# Editing an antibody Fv against a Staphylococcus indigoidine synthesis protein

The starting design is an antibody Fv modelled against an indigoidine synthesis protein from Staphylococcus, or possibly one domain of it. All structures and binding outcomes here are computational estimates, and none has been measured.

Target: MNFDNYIFDFDGTLADTTSCHVYATQQAFKKLKLEEPSVDKILEALDVSLDESFKIVANQELTEQELKQLVHTYHIYYSEYEIHYLKEYSGIS

Starting Fv: VH: EVKLVESGGDLVKPGGSLKLSCAASGFDFDDYFMSWVRQTPDKRLEWVATISDGGRSTYYPDSVKGRFTISRDNAKNTLYLQMSSLKSEDTAMYYCARGGMGDPTDLPYWGQGTTVTVSS VL: DIELTQSPSSLTVTAGEKVTMSCKSSQSEEEAKKYGYFLTWYQQKPGQPPKLLIYWASDRASGVPDRFTGSGSGRDFTLTISSVQAEDLAVYYCQNSGPLKLTFGAGTKLELK

Co-folded model of the target and the binder:
Amino acid sequence: MNFDNYIFDFDGTLADTTSCHVYATQQAFKKLKLEEPSVDKILEALDVSLDESFKIVANQELTEQELKQLVHTYHIYYSEYEIHYLKEYSGIS
Amino acid sequence: EVKLVESGGDLVKPGGSLKLSCAASGFDFDDYFMSWVRQTPDKRLEWVATISDGGRSTYYPDSVKGRFTISRDNAKNTLYLQMSSLKSEDTAMYYCARGGMGDPTDLPYWGQGTTVTVSS
Amino acid sequence: DIELTQSPSSLTVTAGEKVTMSCKSSQSEEEAKKYGYFLTWYQQKPGQPPKLLIYWASDRASGVPDRFTGSGSGRDFTLTISSVQAEDLAVYYCQNSGPLKLTFGAGTKLELK
């Protein structure tokens, strides 16, 4: 993607929202010791809610507690990646 | 058993510098966010810094931003806090804390702390 | 930045009594929807580091007795000890973490008569 596409992503950030979503989804599953979904499977589930996306990409049924944990962890790693990406663009570490 | 041991606390003058270390053992260090939290003499807890599991991202409150630097050496299982331009209000017990699995913002494991005193 | 207001600042109770303490967040309604339920409680006994008691407002950490209950939502949270034991004498801190910014309350000191 070129730099102009980052400005017009659906949440208005300078980061590529698809890359943030893929990273955050994979980190959430990894940190909860669940099998990490492939990039392709995550990308096939982009048109649904976050909860439904996790149910689709998981290789097992998810309990309500696991879904709650996945959503929480996802938002943390989404923010971590997004902040890092902005710092790299601005040269701030 | 998770173990966190802080060191490097000392008496320093205002404007001085100090580097704290935290030796970690009993877990896969590079899998976890790590934080420094301090407790001031009035027993208030104050977050100081957080670093992501790979060291890519660092976070600070405004009170220490620009003066303190958190870092980690995952090969040595060691967390650091480089402090500069120290002020009397930086006097505290400094704790090393490990983030939770899945939620790096809760802190299930804490060290015993190391004391920093900033005084003329 | 948010503020967490804990009340009361101290409590003196008799062993076996029920104790409640409050933690109130200054978060906006929007922030509370995203991050409010990331409310954590710690117990700190004299001469010890803080110990995690409750995370996500109501989930007990491993090894925490059933007498400790976290409750509340949004910006108003409560820690309840259903029957205080001598070993529960401590300062209790709440903590919230917005997007990777940790804020602690000033604490509630629990003492036994």

Numbering runs sequentially along each chain. Antibody residues are labelled heavy-chain or light-chain; all others belong to the target.

The Fv lies along a helical stretch from Q65 to Y85. Light-chain F38 and W56 rest against H72, while heavy-chain CDR-H3 reaches H72, T73 and I76. Farther along, heavy-chain F33 covers Y77, and heavy-chain R56, S57 and Y59 surround E80. Heavy-chain D53 forms a salt bridge with K31. Each round edits the best design so far, called the reference.

## Round 1: light-chain Y35F and Y37F

This pair is predicted to be tolerated, with no real change in rank. Both edits remove a hydroxyl and keep the ring. Light-chain position 35 still has no stable contact, and position 37 trades a glancing touch on H72 for contact with K68. The hydroxyls appear dispensable, but the reference stays.

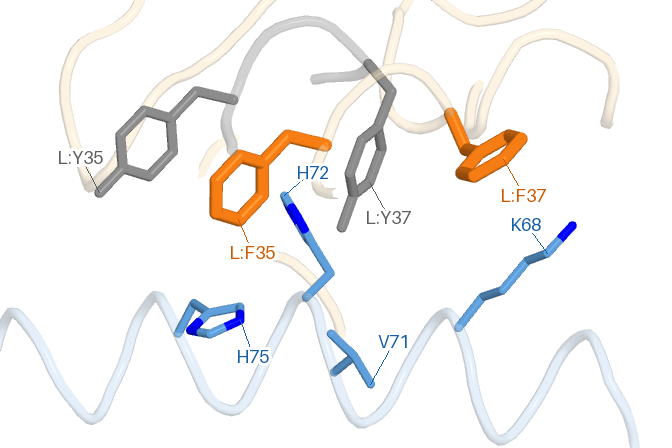
Light-chain Y35F and Y37F with target K68, V71, H72 and H75; close-ups show old side chains in gray, new ones in orange and target residues in blue. In every panel, a dashed line is a polar contact in that particular model; some don't hold up in repeat predictions, and the text doesn't count them.

## Round 2: heavy-chain S57R, Y59V and T105F; light-chain W56Y

The variant ranks worse and cannot be placed reliably on the target. In the reference, heavy-chain S57 hydrogen-bonds to E80, heavy-chain Y59 covers E80 and I83, and light-chain W56 covers Q69 and H72. Shrinking both aromatics while enlarging the serine and threonine may spoil the fit.

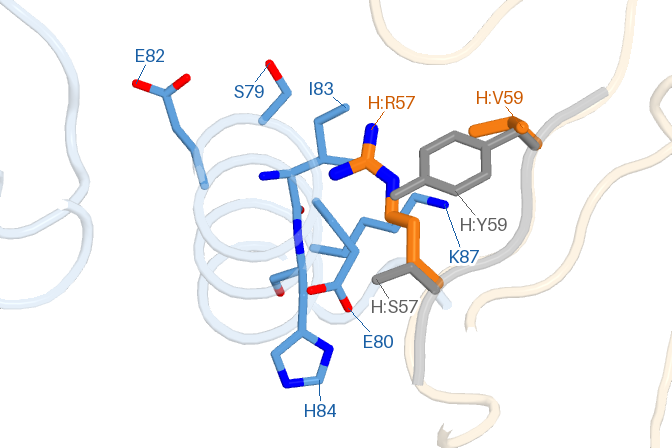
Heavy-chain S57R and Y59V, overlaid on the reference pose, with target S79, E80, E82, I83, H84 and K87.

## Round 3: heavy-chain G100F; light-chain Y35F, Y37F and G98L

These edits are computed to be favorable and become the reference. None of the new side chains holds a steady target contact. Elsewhere, heavy-chain F33 gains I76 and heavy-chain T105 hydrogen-bonds to H72. Since the tyrosine edits alone were neutral, the glycine replacements probably matter, perhaps by stiffening CDR-H3 and CDR-L3.

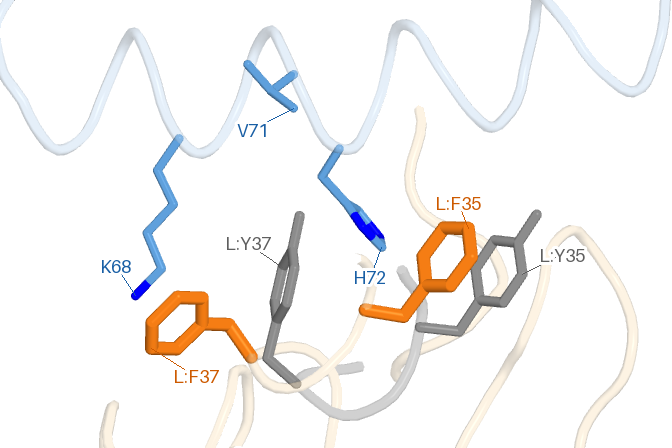
Light-chain Y35F and Y37F with target K68, V71 and H72.

## Round 4: heavy-chain S57N

This single edit is predicted to strengthen binding and is carried forward. Serine hydrogen-bonded to E80. Asparagine keeps that bond, adds one to Y85 and lies against H84, plausibly because its longer amide can both donate and accept hydrogen bonds. Heavy-chain Y59 also gains H84 and a bond to E80, while heavy-chain R56 loses its E80 salt bridge and other contacts.

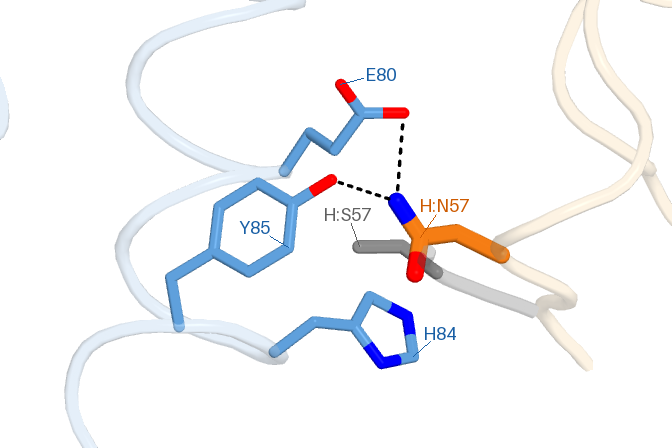
Heavy-chain S57N with target E80, H84 and Y85.

## Round 5: heavy-chain S52T and T105S; light-chain F35V and W56L

The set is predicted to be damaging. Light-chain W56 covered K68, Q69 and H72 and hydrogen-bonded to H72; leucine, with no ring or donor, sits by E64, Q65 and K68 instead. Light-chain V35 loses H75. The pose moves, and heavy-chain N57 loses its hold on E80, H84 and Y85. New bonds from heavy-chain S105 to K68 and H72 apparently do not compensate.

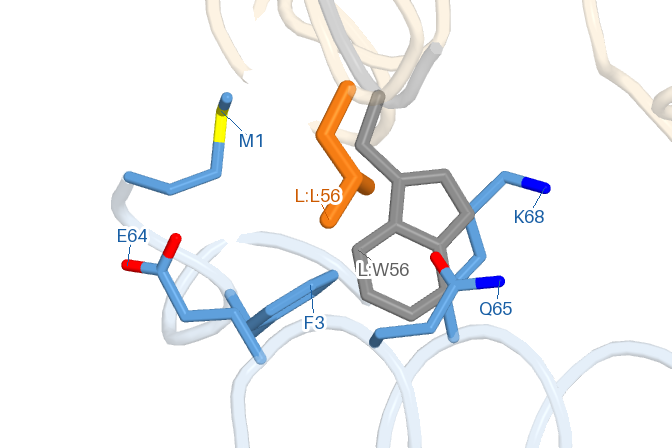
Light-chain W56L, with the old binder overlaid on the new pose, and target M1, F3, E64, Q65 and K68.

## Round 6: heavy-chain F33V; light-chain F38Q, D59R and P99R

This combination ranks far worse, with no dependable pose. It removes the heavy-chain ring over I76 and Y77, the light-chain ring over H72 and H75, and the light-chain proline against H75 and I76. Light-chain D59R also puts a positive charge where aspartate paired with K68. Any of these could contribute.

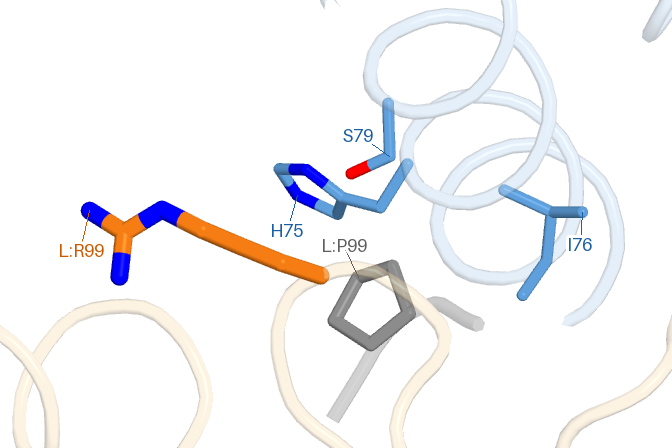
Light-chain P99R, overlaid on the reference pose, with target H75, I76 and S79.

## Round 7: light-chain F35D, F37L, F38Y and P99I

Together these are predicted to weaken binding. Light-chain D35 loses H75, light-chain L37 loses V71 and H72, and light-chain Y38 keeps H72 but not H75. Light-chain I99 only grazes S79. The Fv shifts, breaking heavy-chain N57's bonds to E80 and Y85. The patch around H75 seems to suit nonpolar rings.

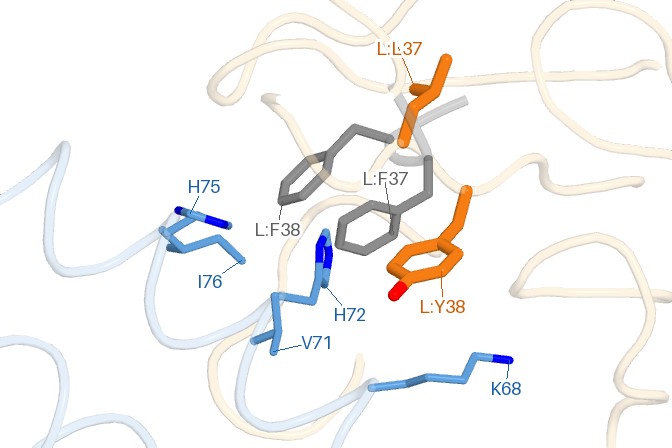
Light-chain F38Y and F37L with target K68, V71, H72, H75 and I76.

## Round 8: heavy-chain G54S and G99V

The pair is predicted to be advantageous and becomes the reference. Neither position contacts the target steadily, before or after. The pose changes: heavy-chain F100 gains a backbone hydrogen bond to H72 and heavy-chain F33 reaches E80. However, heavy-chain N57 loses Y85 and heavy-chain D53 approaches the like-charged E80. These mixed contacts do not explain the gain; reduced loop flexibility might.

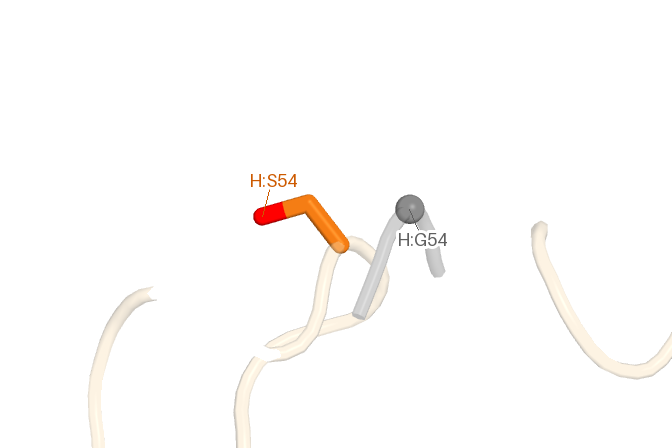
Heavy-chain G54S, with no target residue close enough to be drawn.

## Round 9: heavy-chain R56N and M101K

These edits are computed to be strongly unfavorable. Heavy-chain position 56 has no stable contact either way. Heavy-chain K101 keeps the backbone bond to T73 but loses methionine's contact with I76 and Y77. A charged side chain at this hydrophobic patch is the likelier cause, though it is not tested alone.

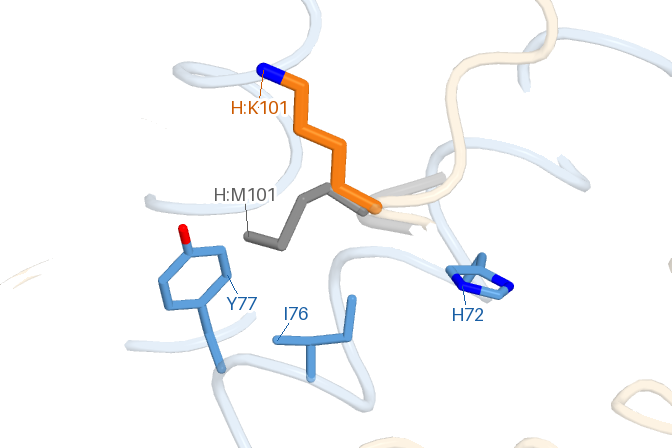
Heavy-chain M101K with target H72, I76 and Y77.

## Round 10: heavy-chain D53G, F100T and G102Q; light-chain F38Y

The variant ranks much worse, and its placement is uncertain. Heavy-chain D53G removes the side chain that bonds to K31 and Y77, and heavy-chain F100T removes a ring from H72. Glutamine may crowd the spot where the heavy-chain G102 backbone bonds to Q69. Light-chain F38Y adds a hydroxyl near H72 and H75.

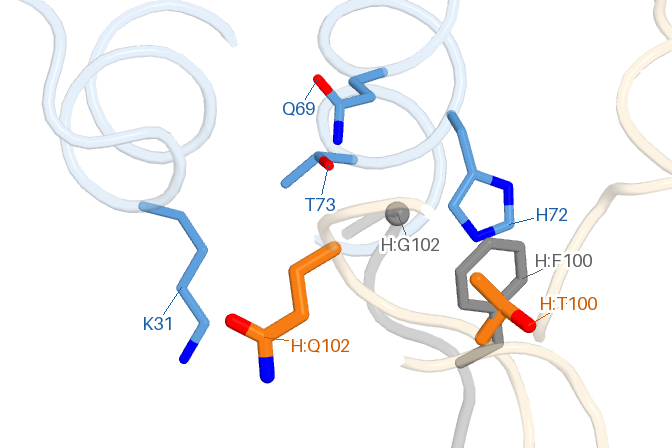
Heavy-chain G102Q and F100T with target K31, Q69, H72 and T73.

## Round 11: heavy-chain G55N and R56D; light-chain K101P and L102M

This set is predicted to stabilize the complex and is carried forward. Only heavy-chain N55 gains a direct contact, a hydrogen bond to Y85. Heavy-chain N57 regains Y85, and heavy-chain T58 and Y59 engage H84, although light-chain F37 leaves V71 and H72. A firmer CDR-H2 grip on H84 and Y85 may explain the result, but no edit is isolated.

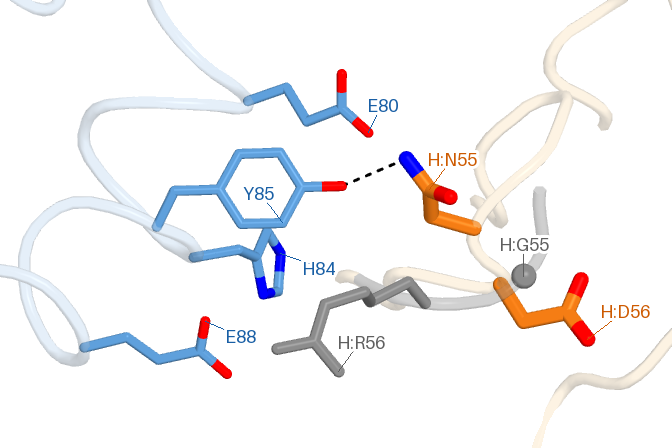
Heavy-chain G55N and R56D with target E80, H84, Y85 and E88.

## Round 12: heavy-chain N55G and N57S; light-chain F35Y and L98R

The variant ranks worse. Heavy-chain G55 loses Y85, and heavy-chain S57 bonds to H84 instead of E80 and Y85. Light-chain Y35 keeps H75, but light-chain R98 gives up leucine's contact with H72 and I76. Both the missing amides and the lost nonpolar contact are plausible costs.

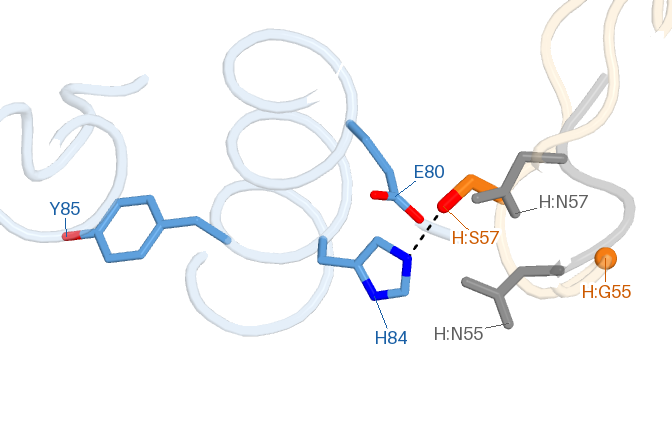
Heavy-chain N57S and N55G with target E80, H84 and Y85.

## Round 13: heavy-chain F33K, N57H and G102T; light-chain F38L

These edits are predicted to be severely damaging, and no trustworthy pose emerges. They put a charge at the heavy-chain position facing I76 and Y77, replace the amide bridging E80 and Y85, and enlarge the glycine beside Q69. Light-chain F38L removes the ring over V71, H72 and H75. The effects cannot be separated.

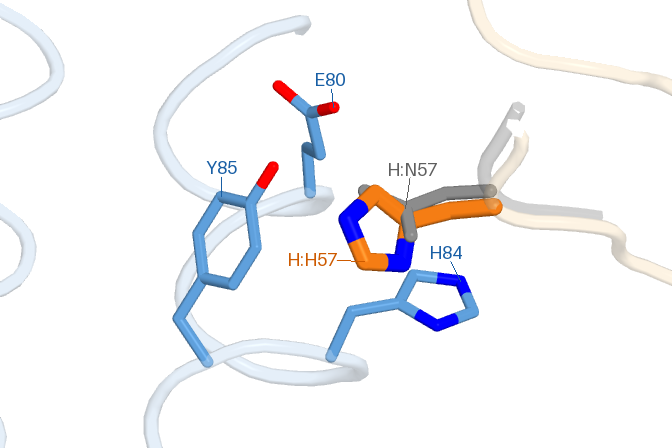
Heavy-chain N57H, overlaid on the reference pose, with target E80, H84 and Y85.

## Round 14: heavy-chain F33L, Y59A, M101Y and P104H

The combination is predicted to destabilize the complex greatly. On the heavy chain, L33 loses I76, A59 loses H84 and H104 loses Q69. Heavy-chain Y101 lies against K31 and T73 rather than I76 and Y77, suggesting that flexible methionine fits that patch better. Both asparagine bonds to Y85 also disappear.

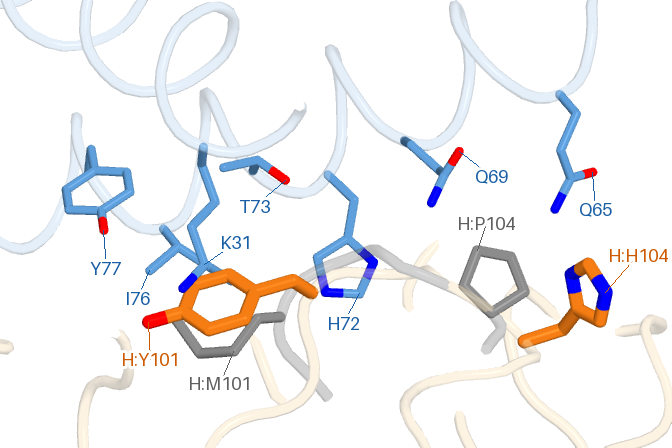
Heavy-chain M101Y and P104H with target K31, Q65, Q69, H72, T73, I76 and Y77.

## Round 15: heavy-chain Y59F, F100M, G102S and D103E

This variant ranks far worse. The edited positions keep their contacts, and heavy-chain F59 adds E80 while heavy-chain S102 adds K31, L32 and T73. Heavy-chain N55 and N57, however, both lose Y85. Local contacts do not explain so large a drop; extra bulk in CDR-H3 may disturb the fit elsewhere.

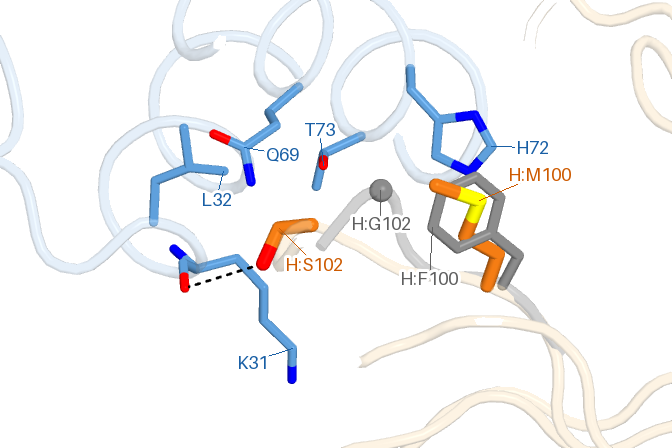
Heavy-chain G102S and F100M with target K31, L32, Q69, H72 and T73.

## Round 16: heavy-chain F100N

This edit is computed to be unfavorable. Asparagine keeps both the backbone bond and the contact with H72, but heavy-chain N55 loses Y85. The phenyl ring may cover H72 more fully or support the loop's shape, consistent with threonine and methionine also appearing only in poorer variants.

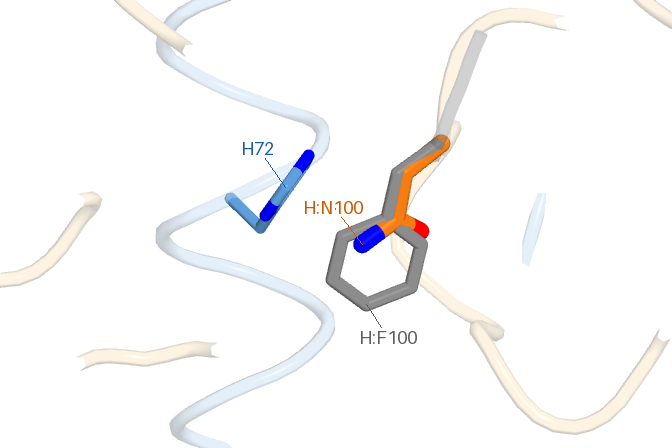
Heavy-chain F100N with target H72.

## The final design

The round 11 reference is the overall best. It ranks far better than the start, and its predicted interface is confident. It carries heavy-chain G54S, G55N, R56D, S57N, G99V and G100F, and light-chain Y35F, Y37F, G98L, K101P and L102M.

Final Fv: VH: EVKLVESGGDLVKPGGSLKLSCAASGFDFDDYFMSWVRQTPDKRLEWVATISDSNDNTYYPDSVKGRFTISRDNAKNTLYLQMSSLKSEDTAMYYCARVFMGDPTDLPYWGQGTTVTVSS VL: DIELTQSPSSLTVTAGEKVTMSCKSSQSEEEAKKFGFFLTWYQQKPGQPPKLLIYWASDRASGVPDRFTGSGSGRDFTLTISSVQAEDLAVYYCQNSLPLPMTFGAGTKLELK

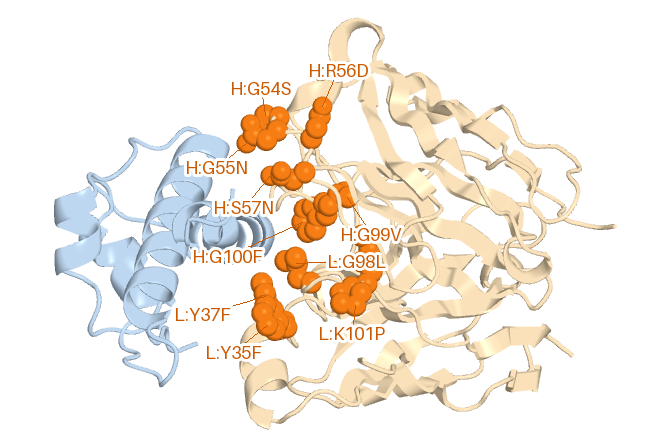
The final complex, with the target pale blue, the binder pale orange and side chains that differ from the start as orange spheres.

## What this target wants

The predictions favor aromatic cover around H72 and H75, from heavy-chain F100 and light-chain F35, F38 and W56. I76 and Y77 suit hydrophobic partners: heavy-chain F33 and M101, with light-chain L98 also reaching I76. Around E80, H84 and Y85, the favored arrangement is amides at heavy-chain 55 and 57 beside heavy-chain Y59. Aspartates at heavy-chain 53 and light-chain 59 complement K31 and K68.

Replacing loop glycines accompanies several predicted gains, but every variant that enlarges heavy-chain G102 ranks far worse. The predictions also argue against shrinking the contacting aromatics, placing charges against I76 and Y77, or reversing the charge facing K68. Only heavy-chain S57N and F100N are tested alone, so the other preferences remain inferences from grouped edits.